This document concerns NrdH-redoxin from an Actinomycetes bacterium and an antibody Fv modelled against it, with residues numbered sequentially along each chain.

Target sequence: MTAVTYYGAEWCSDCRRSKKLMDTLGVAYLEQNVEESAELAAKAEAIAGRKNIPVIVFEDGVHLVEPSDADLYAELKIRGLAT

Starting antibody, heavy chain then light chain: VH: QVQLVQSGAEVKKPGSSVKVSCKASGGTSGNYKIGWVRQAPGQGLEWVGSVFLFLGTLNYARKFQGRVTITADKSSNIAYMELTSLRFEDTAVYYCARSDSFEGRSRNRYYTHAFQVWGQGTTVTVSS VL: QSALTQPPSASGSPGQSVTISCTGTYNDIGGYNYVSWYQQHAGKVPKLMIFEVSPGSSGVPDRFSGSKSGNTASLTVSGLQAEDEADYYCSSYVPSKKRDVFGGGTKLTVL

Predicted starting complex, target first:
């Protein structure tokens, strides 16, 4: 479907920042709101190995946890998802 | 302290298959990468493929595509590599190796793709 | 999938410096910083020495250093010691192919 899956919540400022960066860059992502499902929250935690969000997952299997905008942008560029 | 323990040595006939296991213990759980790297006698290291243990994301070297199947059992932290249609040139030591995400000074994580921990190796001998 | 080119052998006397090269392309070395270096003594498993081009892995002496210029990564072993005699492999992750790749290896002999 999309090259990016995003696990986050509206109460989470780091989540909103990363979401805004991807929206600004025009990057398509599947949003998984962990507030909507205990299963989504459990999945995000299992991927990250801890409870911190956002968790951002790419097609090659790589994930980020609470990335800075610089780190998120760099990973998006490496994958050709941003310019 | 992360440890990778592999299954024992195998002697196989040409045309058969082998399945090697790699059990990870210690370290953090989550979506870490297990790579499979082989070394034929007197030769260099050759990457076969990898799996991200939790997500199950697979990547194979082109040379092995169609003959290799890598799987993971995330509940037990075991990765498997199965190589089919074995040939004499598949005689090698097969290593599993773990690449973790790296956590910086803050809560950020990223992948170096460096293999920090290696299994002891599994010798696979293909002979008639 | 691209292969990384290393010289088959290198040598030096105790106390000298030796540099081992690892040459690829923009897509595997030049454009990214995923180069790692491994040491393998005869009959032993590989050991990570350098990751992300230059930082040393935990417990690796400072005399092992890494660098990159263009499409060539380098491992420099200074203050050469007898126990440095081993095979050395570079590797990189190639993001466009989602694959790892290894160099052919360099046998380092300490004279």
């Amino acid at each position: 479907m999309t090259a990016v899956t995003y696990y986050g919540a509206e109460w989470c400022s780091d989540c909103r920042r990363s979401k805004k960066l991807m929206d600004t860059l025009g990057v398509a992502y599947l949003e998984q709101n962990v507030e909507e499902s205990a299963e989504l929250a459990a999945k995000a935690e299992a991927i990250a190995g801890r409870k911190n969000i956002p968790v951002i997952v790419f097609e090659d299997g790589v994930h980020l946890v609470e990335p800075s905008d610089a780190d998120l942008y760099a990973e998006l560029k490496i994958r050709g998802l941003a310019t | 302290q992360v440890q990778l323990v592999q299954s024992g040595a195998e002697v196989k006939k040409p045309g058969s298959s082998v399945k090697v296991s790699c059990k990870a213990s210690g370290g953090t759980s989550g979506n870490y990468k297990i790579g499979w790297v082989r070394q034929a006698p007197g030769q260099g290291l050759e990457w076969v493929g990898s799996v991200f243990l939790f997500l199950g994301t697979l990547n194979y070297a082109r040379k092995f595509q169609g003959r290799v199947t890598i799987t993971a059992d995330k509940s037990s932290n075991i990765a498997y590599m199965e190589l089919t249609s074995l040939r004499f040139e598949d005689t090698a030591v097969y290593y599993c190796a773990r690449s973790d995400s790296f956590e910086g000074r803050s809560r950020n994580r990223y992948y170096t793709h460096a293999f920090q921990v290696w299994g002891q190796g599994t010798t696979v001998t293909v002979s008639s | 999938q691209s292969a990384l080119t290393q010289p088959p052998s290198a040598s030096g006397s105790p106390g000298q410096s030796v540099t081992i090269s690892c040459t690829g392309t923009y897509n595997d070395i030049g454009g990214y910083n995923y180069v790692s270096w491994y040491q393998q003594h005869a009959g032993k498993v590989p050991k990570l020495m350098i990751f992300e081009v230059s930082p040393g892995s935990s417990g690796v002496p400072d005399r092992f250093s890494g660098s990159k210029s263009g499409n060539t990564a380098s491992l420099t072993v200074s203050g050469l010691q007898a126990e440095d005699e081993a095979d050395y492999y570079c590797s990189s992750y190639v993001p466009s192919k989602k694959r790892d790749v290894f160099g052919g290896g360099t046998k380092l002999t300490v004279l």

Every structure and every outcome below was computed, with each sequence change judged by how a prediction model saw the resulting interface, and nothing was measured in the laboratory.

### Heavy-chain positions 57, 109 and 111

The first candidate carried three heavy-chain swaps: threonine 57 to lysine, arginine 109 to serine, and tyrosine 111 to histidine. Relative to the starting design, it was predicted to bind worse. Before the swaps, heavy-chain Thr57 lay against target Asp60 and Gly61, and Arg109 rested on target Arg50 and Val65 despite sharing a positive charge with Arg50. Heavy-chain Tyr111 covered target Val62 and His63 and hydrogen-bonded to His63. The model could not place the new side chains reliably, so the contacts do not explain the predicted drop. The starting design stayed in place.

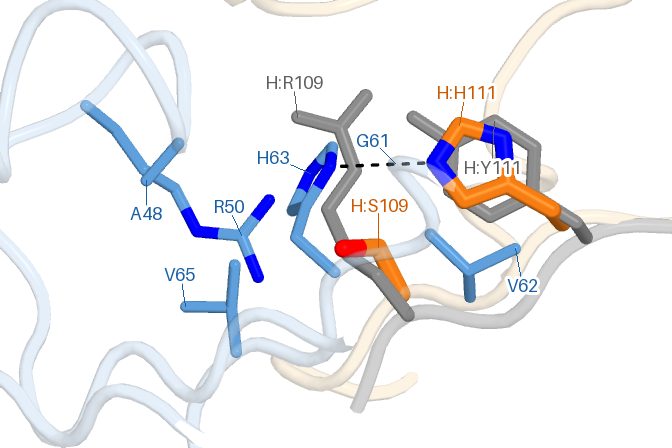
Heavy-chain arginine 109 to serine and tyrosine 111 to histidine, near target Arg50, Val62, His63 and Val65 (old side chains gray, new ones orange, target residues blue). Here and below, any dashes link polar atoms that lie close in one sampled model; the text goes by what most predictions agree on, which may be fewer bonds.

### Heavy-chain positions 54, 59 and 109

Next came heavy-chain phenylalanine 54 to leucine, asparagine 59 to phenylalanine, and arginine 109 to lysine. The thing to know about this set is that it was predicted to leave the strength of the interaction about the same. Leu54 kept the contact with target Ile47 but lost Ala46, while Phe59 found no lasting partner. The pose shifted, and Lys109 moved to target Val62 and Leu64 and formed a salt bridge with Glu75. Elsewhere, heavy-chain Asn31 lost its contacts with Ile47. Gains and losses may simply have offset each other. None of these swaps was kept.

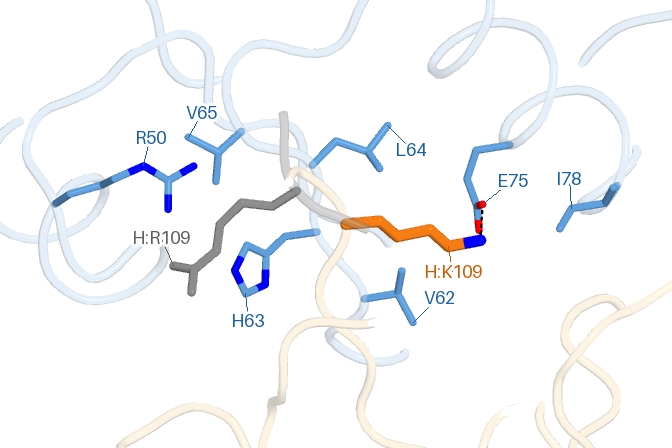
Heavy-chain arginine 109 to lysine, with target Arg50, Val62, Leu64, Val65 and Glu75 among the residues drawn.

### Heavy-chain positions 57, 103 and 113

This candidate combined heavy-chain threonine 57 to isoleucine, glutamate 103 to serine, and histidine 113 to glycine. Effect on affinity, as predicted: beneficial. Ile57 still lay against target Asp60, though no longer against Gly61. Glu103 had formed a salt bridge with target Arg50, and Ser103 made only slight contact there. Position 113 had little contact before and none after. As the pose shifted, the side chain of heavy-chain Ser101 gained a hydrogen bond to the backbone of target His63. The contacts do not settle which swap helped, but the lost salt bridge did not appear essential. All three swaps were carried forward.

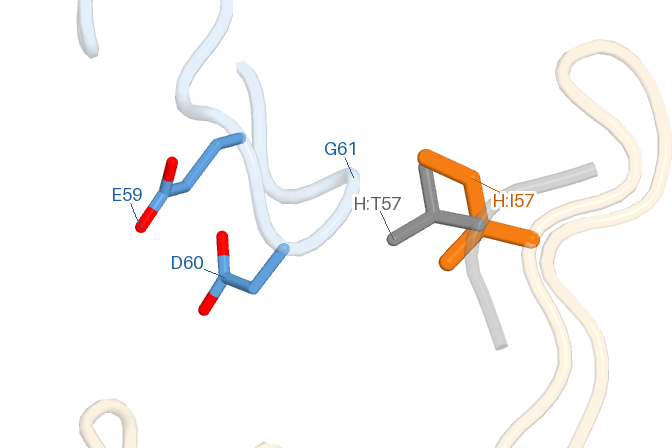
Heavy-chain threonine 57 to isoleucine, beside target Glu59, Asp60 and Gly61.

### Heavy-chain positions 102 and 105, light-chain position 94

Here heavy-chain phenylalanine 102 became asparagine, heavy-chain arginine 105 became lysine, and light-chain valine 94 became alanine. Affinity was predicted to stand about level with that of the best design so far. Phe102 had only grazed target His63 and Leu64, and Asn102 held nothing steadily. Arg105 had a salt bridge with target Glu66, whereas Lys105 merely came near it. Light-chain position 94 had no steady contact either way. Lysine's retained positive charge may have helped limit the cost. The best design so far was unchanged.

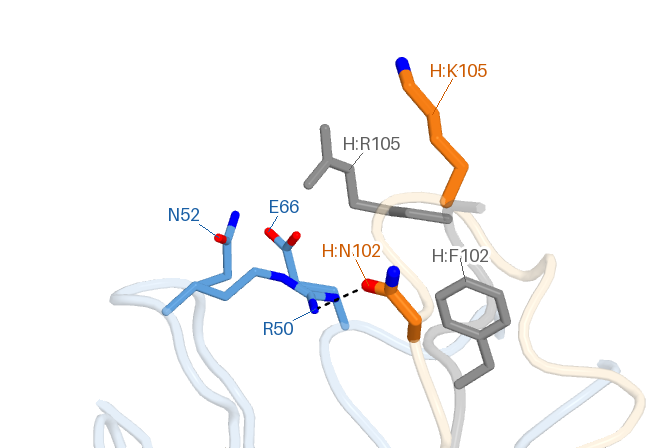
Heavy-chain phenylalanine 102 to asparagine and arginine 105 to lysine, near target Arg50, Asn52 and Glu66.

### Heavy-chain positions 52 and 57

Two heavy-chain swaps came together: phenylalanine 52 to valine, and isoleucine 57 back to threonine. Relative to the best design so far, this candidate was predicted to bind worse. Phe52 had spread over target Asp60, Gly61 and Val62, and Val52 kept only Gly61. Thr57 still touched Asp60. The pose shifted, costing the hydrogen bond from Ser101 to the His63 backbone, although light-chain Lys98 gained a salt bridge with target Glu59. Valine is smaller than phenylalanine, which probably accounts for the lost coverage. Phe52 and Ile57 were retained.

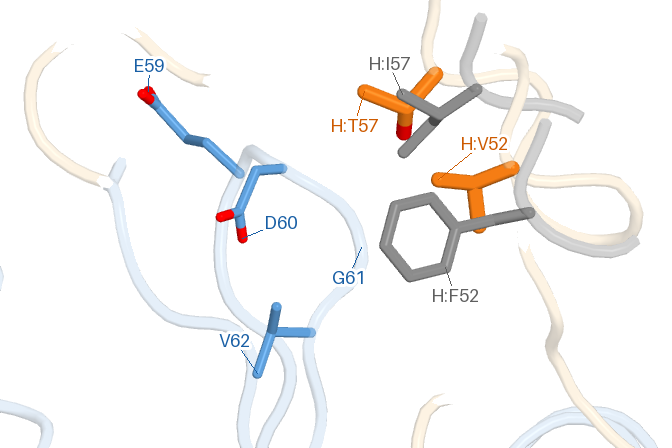
Heavy-chain phenylalanine 52 to valine and isoleucine 57 to threonine, beside target Glu59, Asp60, Gly61 and Val62.

### Heavy-chain positions 31 and 54

This candidate paired heavy-chain asparagine 31 to methionine with phenylalanine 54 to aspartate. The thing to know about the pair is that it was predicted to weaken the interaction with the target. Asn31 had shared a backbone-to-backbone hydrogen bond with target Ile47, and its side chain had bonded to the backbone of Gly61. Phe54 had sat against target Ala46 and Ile47. The replacements could not be placed with confidence, but a charged aspartate was probably a poor substitute beside those two nonpolar residues. Neither swap was adopted.

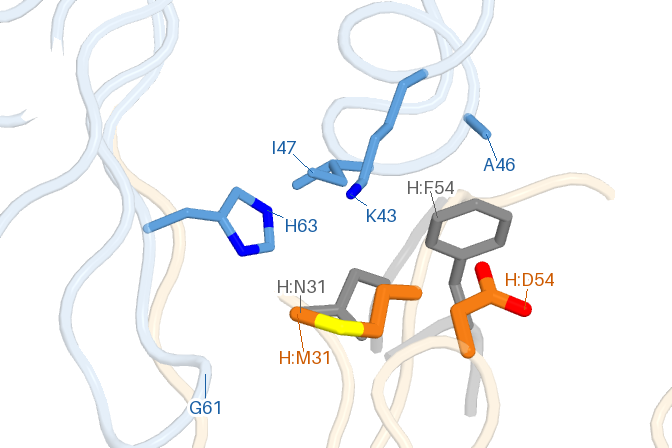
Heavy-chain asparagine 31 to methionine and phenylalanine 54 to aspartate, near target Lys43, Ala46, Ile47, Gly61 and His63.

### Heavy-chain positions 102, 108 and 110

Phenylalanine 102 to asparagine returned, now with asparagine 108 to serine and tyrosine 110 to histidine, all in the heavy chain. Effect on affinity, as predicted: beneficial. Asn102 again had no steady contact, and His110 only brushed target Leu64 and Asp71. Position 108 had been idle, but the Ser108 side chain hydrogen-bonded to the backbone of target Glu66. Nearby, the backbones of heavy-chain Arg107 and Arg109 gained hydrogen bonds to target Arg50 and Val65 respectively, while Ser101 lost its bond to the His63 backbone. The added polar contacts may have helped, though no single swap can be credited. All three joined the best design so far.

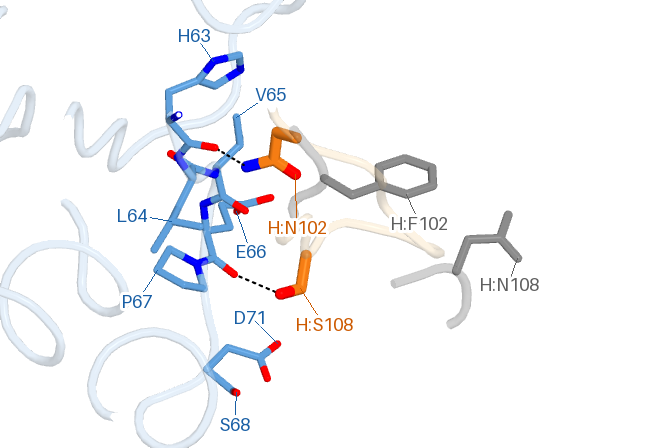
Heavy-chain phenylalanine 102 to asparagine and asparagine 108 to serine, with target His63, Val65, Glu66 and Asp71 among the residues drawn.

### Heavy-chain position 31, light-chain positions 34 and 93

The swaps were heavy-chain asparagine 31 to aspartate, light-chain tyrosine 34 to aspartate, and light-chain tyrosine 93 to leucine. Affinity was predicted to stand below that of the best design so far. Asp31 kept backbone hydrogen bonding, now to target Ala46 and Ile47, but lost the side-chain link to Gly61. Light-chain Tyr34 had hydrogen-bonded to target Glu75 and Arg79, and Asp34 held neither. Light-chain Tyr93 had bonded to target Asp60, a contact that leucine's nonpolar side chain presumably could not replace. All three original residues stayed.

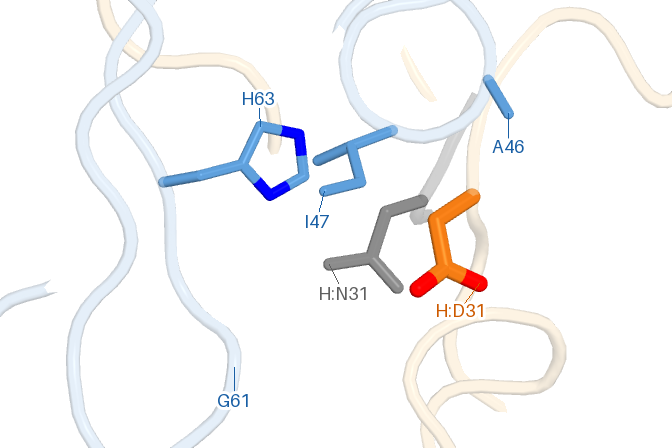
Heavy-chain asparagine 31 to aspartate, near target Ala46, Ile47, Gly61 and His63.

### Heavy-chain positions 55, 101 and 111

Three heavy-chain swaps followed: leucine 55 to isoleucine, serine 101 to aspartate, and tyrosine 111 to phenylalanine. Relative to the best design so far, this candidate was predicted to bind worse. Leu55 had pressed against target Ile47 and Gly61, but Ile55 only skimmed Val57 and Gly61. Ser101 had hydrogen-bonded to target His63, and Asp101 made no steady contact. Phe111 kept its place on target Val62, presumably because it retained the aromatic ring, so the visible losses lay at the other two positions. No swap was carried forward.

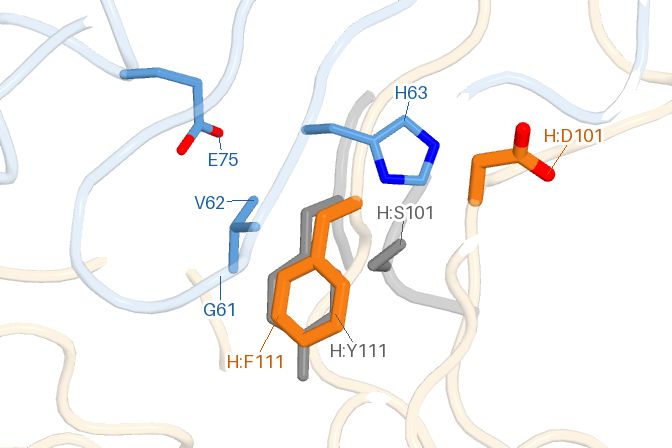
Heavy-chain tyrosine 111 to phenylalanine and serine 101 to aspartate, near target Gly61, Val62, His63 and Glu75.

### Heavy-chain position 55, light-chain positions 93 and 95

This candidate had heavy-chain leucine 55 to glutamine, light-chain tyrosine 93 to leucine, and light-chain proline 95 to glycine. The thing to know about this set is that it was predicted to weaken the interaction with the target greatly. Three existing contacts were at stake: Leu55 on target Ile47 and Gly61, Tyr93 on Asp60, and Pro95 on Ile78. None of the new side chains could be placed reliably. Polar glutamine probably suited nonpolar Ile47 less well than leucine, but the separate contributions remain unknown. The best design so far stood.

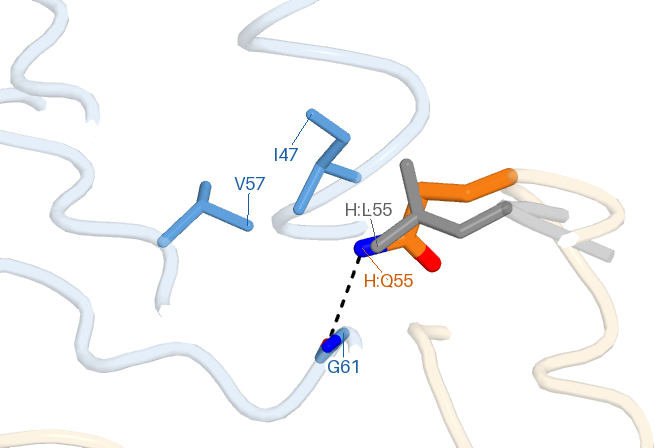
Heavy-chain leucine 55 to glutamine, beside target Ile47, Val57 and Gly61.

### Heavy-chain positions 52, 108 and 109

Heavy-chain phenylalanine 52 became methionine, serine 108 became glycine, and arginine 109 became lysine. Effect on affinity, as predicted: detrimental. Met52 held target Gly61 but lost Val62. Gly108 lost the hydrogen bond to the Glu66 backbone, as expected of a residue without a side chain to make it. Lys109 dropped both the contact with target Arg50 and the backbone bond to Val65. Heavy-chain Tyr111 also let go of Val62, while His110 gained Leu64. The previous residues remained.

### Heavy-chain positions 107 and 108, light-chain position 93

The next set was heavy-chain arginine 107 to aspartate, heavy-chain serine 108 to asparagine, and light-chain tyrosine 93 to histidine. Affinity was predicted to stand below that of the best design so far. Arg107 had formed a salt bridge with target Glu66. Asp107 made no steady contact, plausibly because it shares Glu66's negative charge. Asn108 lost serine's hydrogen bond to the Glu66 backbone. Light-chain His93 kept a hydrogen bond to target Asp60 but covered it less. None of the three was adopted.

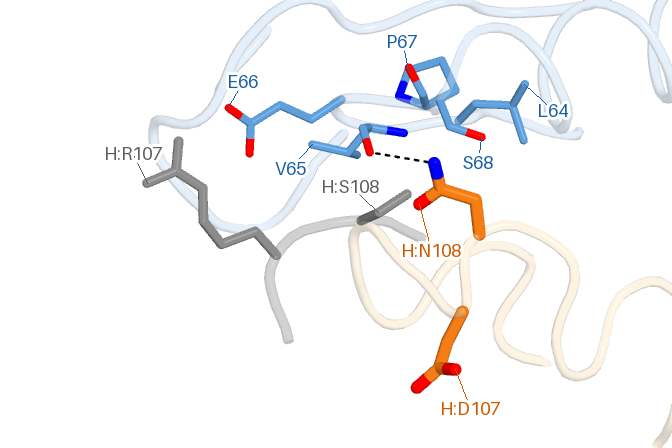
Heavy-chain serine 108 to asparagine and arginine 107 to aspartate, with the old binder laid onto the new pose near target Leu64, Val65, Glu66, Pro67 and Ser68.

### Heavy-chain positions 55 and 57

Two heavy-chain residues became asparagine: leucine 55 and isoleucine 57. Relative to the best design so far, this candidate was predicted to bind far worse. Leu55 had been packed against target Ile47 and Gly61, and Ile57 against Asp60. The model gave no dependable placement for either asparagine. Replacing nonpolar leucine with a polar residue beside Ile47 probably contributed, though the two swaps were never separated. Leu55 and Ile57 stayed.

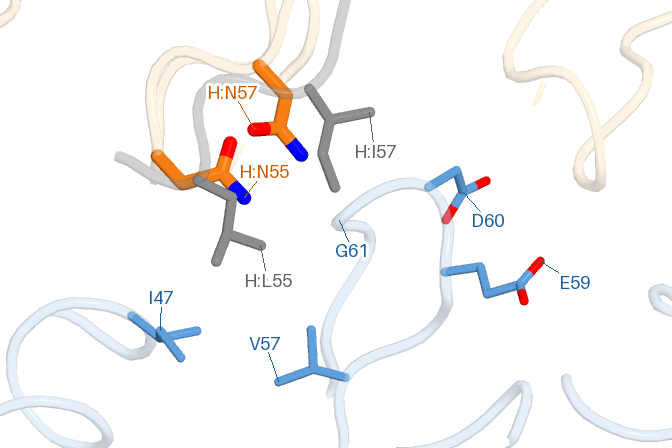
Heavy-chain leucine 55 to asparagine and isoleucine 57 to asparagine, near target Ile47, Val57, Glu59, Asp60 and Gly61.

### Light-chain positions 32 and 96

This candidate changed only the light chain: tyrosine 32 to threonine and serine 96 to arginine. The thing to know about the pair is that it was predicted to strengthen the interaction with the target. Tyr32 had rested on target Ile78, which Thr32 scarcely reached. Ser96 had no steady contact, but the Arg96 side chain hydrogen-bonded to the backbone of Ile78 and lay against Arg79. Arginine's greater length probably made that reach possible. Light-chain Tyr34 also gained contact with target Glu75, while heavy-chain Arg107 and Arg109 lost theirs with Arg50. Both swaps were carried forward.

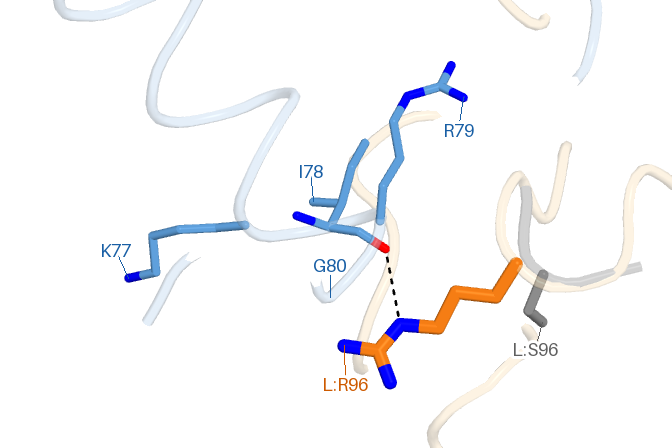
Light-chain serine 96 to arginine, near target Lys77, Ile78, Arg79 and Gly80.

### Heavy-chain positions 30, 54 and 104

The heavy-chain swaps were glycine 30 to isoleucine, phenylalanine 54 to valine, and glycine 104 to glutamine. Effect on affinity, as predicted: detrimental. Ile30 gained a firmer contact with target Ala46, but Val54 lost all of Phe54's contacts with Lys43, Ala46 and Ile47, probably because it is smaller. Gln104 held nothing steadily. The pose shifted, and heavy-chain Ser101 came away from target His63 while Ser108 bonded to Asp71. The best design so far kept its original residues.

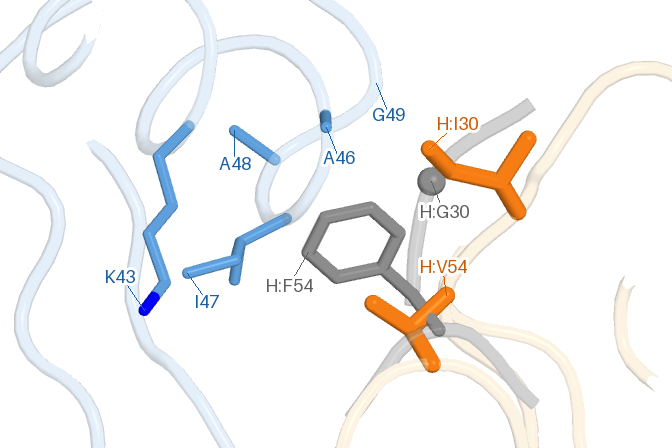
Heavy-chain phenylalanine 54 to valine and glycine 30 to isoleucine, near target Lys43, Ala46, Ile47, Ala48 and Gly49.

### Heavy-chain positions 52 and 101, light-chain position 98

Heavy-chain phenylalanine 52 to valine reappeared, joined by heavy-chain serine 101 to proline and light-chain lysine 98 to arginine. Affinity was predicted to stand below that of the best design so far. Val52 again retained only target Gly61. Ser101 had hydrogen-bonded to both the backbone and side chain of target His63, and Pro101 lost those bonds, consistent with its nonpolar side chain. Light-chain Arg98 preserved lysine's salt bridge with Glu59 and its contact with Asp60. No swap was kept.

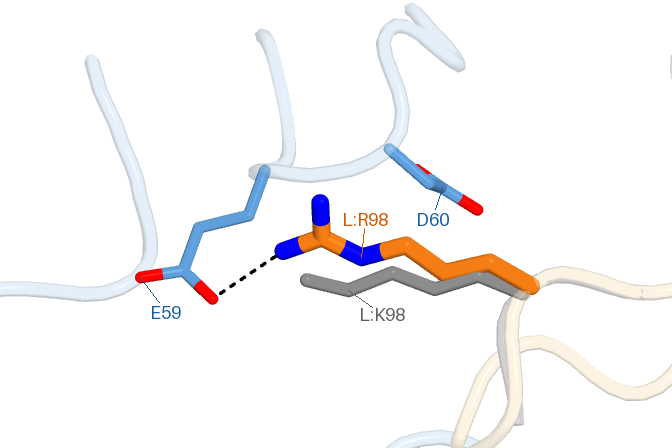
Light-chain lysine 98 to arginine, beside target Glu59 and Asp60.

### Heavy-chain positions 31 and 52

This candidate joined heavy-chain asparagine 31 to arginine with phenylalanine 52 to tryptophan. Relative to the best design so far, it was predicted to bind far worse. The Arg31 side chain bonded to the backbone of target Ala46 and lay on Gly49, but the former links to Ile47 and Gly61 disappeared. Trp52 still covered Gly61 and Val62, and added a hydrogen bond to the Asp60 backbone. The larger side chains may have fitted poorly, since their new contacts did not compensate. Asn31 and Phe52 remained.

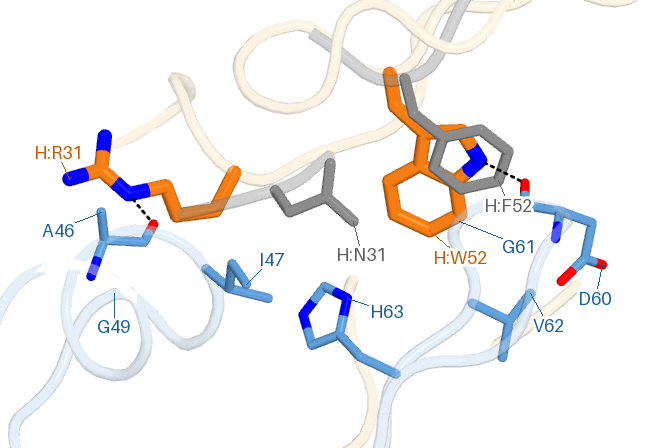
Heavy-chain asparagine 31 to arginine and phenylalanine 52 to tryptophan, with target Ala46, Ile47, Gly49, Asp60 and Gly61 among the residues drawn.

### Heavy-chain positions 102 and 104, light-chain position 95

The swaps were heavy-chain asparagine 102 to glutamine, heavy-chain glycine 104 to methionine, and light-chain proline 95 to histidine. The thing to know about this set is that it was predicted to weaken the interaction with the target. The Gln102 side chain gained a hydrogen bond to the backbone of target Ala48, Met104 found no steady contact, and light-chain His95 still covered Ile78 and Arg79. But the pose shifted: light-chain Arg96 lost its bond to the Ile78 backbone, and heavy-chain Ser101 moved off His63. Those indirect losses may have outweighed the local gain. The best design so far was left as it was.

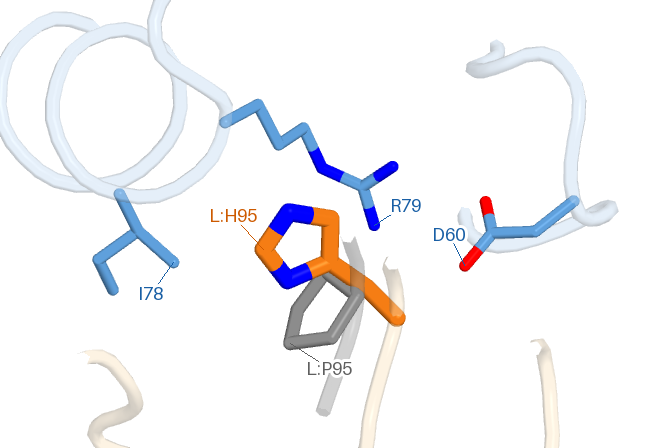
Light-chain proline 95 to histidine, near target Asp60, Ile78 and Arg79.

### The overall best and what this target wants

The overall best was the design that took on the two light-chain swaps, threonine 32 and arginine 96. It also carried heavy-chain Ile57, Asn102, Ser103, Ser108, His110 and Gly113, and was predicted to bind far better than the start.

Best design, heavy chain then light chain: VH: QVQLVQSGAEVKKPGSSVKVSCKASGGTSGNYKIGWVRQAPGQGLEWVGSVFLFLGILNYARKFQGRVTITADKSSNIAYMELTSLRFEDTAVYYCARSDSNSGRSRSRHYTGAFQVWGQGTTVTVSS VL: QSALTQPPSASGSPGQSVTISCTGTYNDIGGTNYVSWYQQHAGKVPKLMIFEVSPGSSGVPDRFSGSKSGNTASLTVSGLQAEDEADYYCSSYVPRKKRDVFGGGTKLTVL

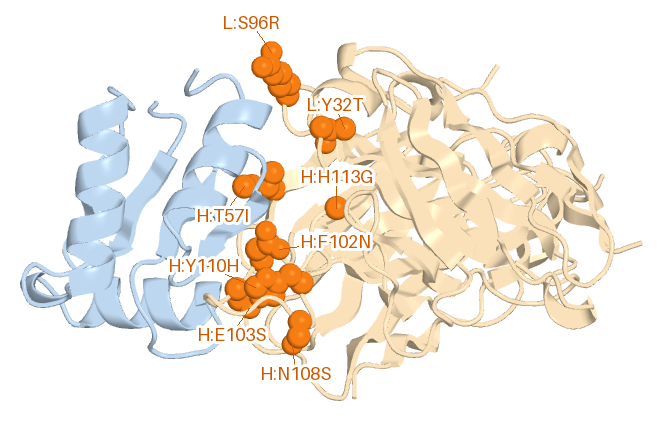
The whole modelled complex, with the target pale blue, the antibody pale orange, and the side chains that differ from the start shown as orange spheres.

The predictions favored a heavy chain that filled the nonpolar ground around target Ala46, Ile47, Gly61 and Val62. Phe52 suited it best of the residues tried: valine, methionine and tryptophan all appeared in weaker candidates, though always with other swaps. At position 54, a large nonpolar side chain seemed right, with leucine tolerated and valine or aspartate found in losing sets. Leu55 was best left alone. Ile57 belonged to a winning set, but its own share was never isolated.

Polar contacts mattered where they were specific. Heavy-chain Asn31 linked target Ile47 and Gly61, and every replacement appeared in a weaker candidate. Ser101 was favored beside His63, where a small side chain able to hydrogen-bond seemed useful. At position 105, lysine did about as well as arginine in a mixed set, so a positive charge may be what counts there, though nothing uncharged was tried.

On the light chain, the predictions favored Tyr93 for Asp60, a positive charge at position 98 for Glu59, and a long arginine at position 96 for Ile78 and Arg79. Tyr34 looked worth keeping near Glu75.

What to avoid, with the caution that swaps were tested in groups, was polar replacement of Leu55, shrinking Phe52, a negative charge at heavy-chain position 107 near Glu66, and any change that gained one contact at the expense of those made by Asn31, Ser101 or Arg96.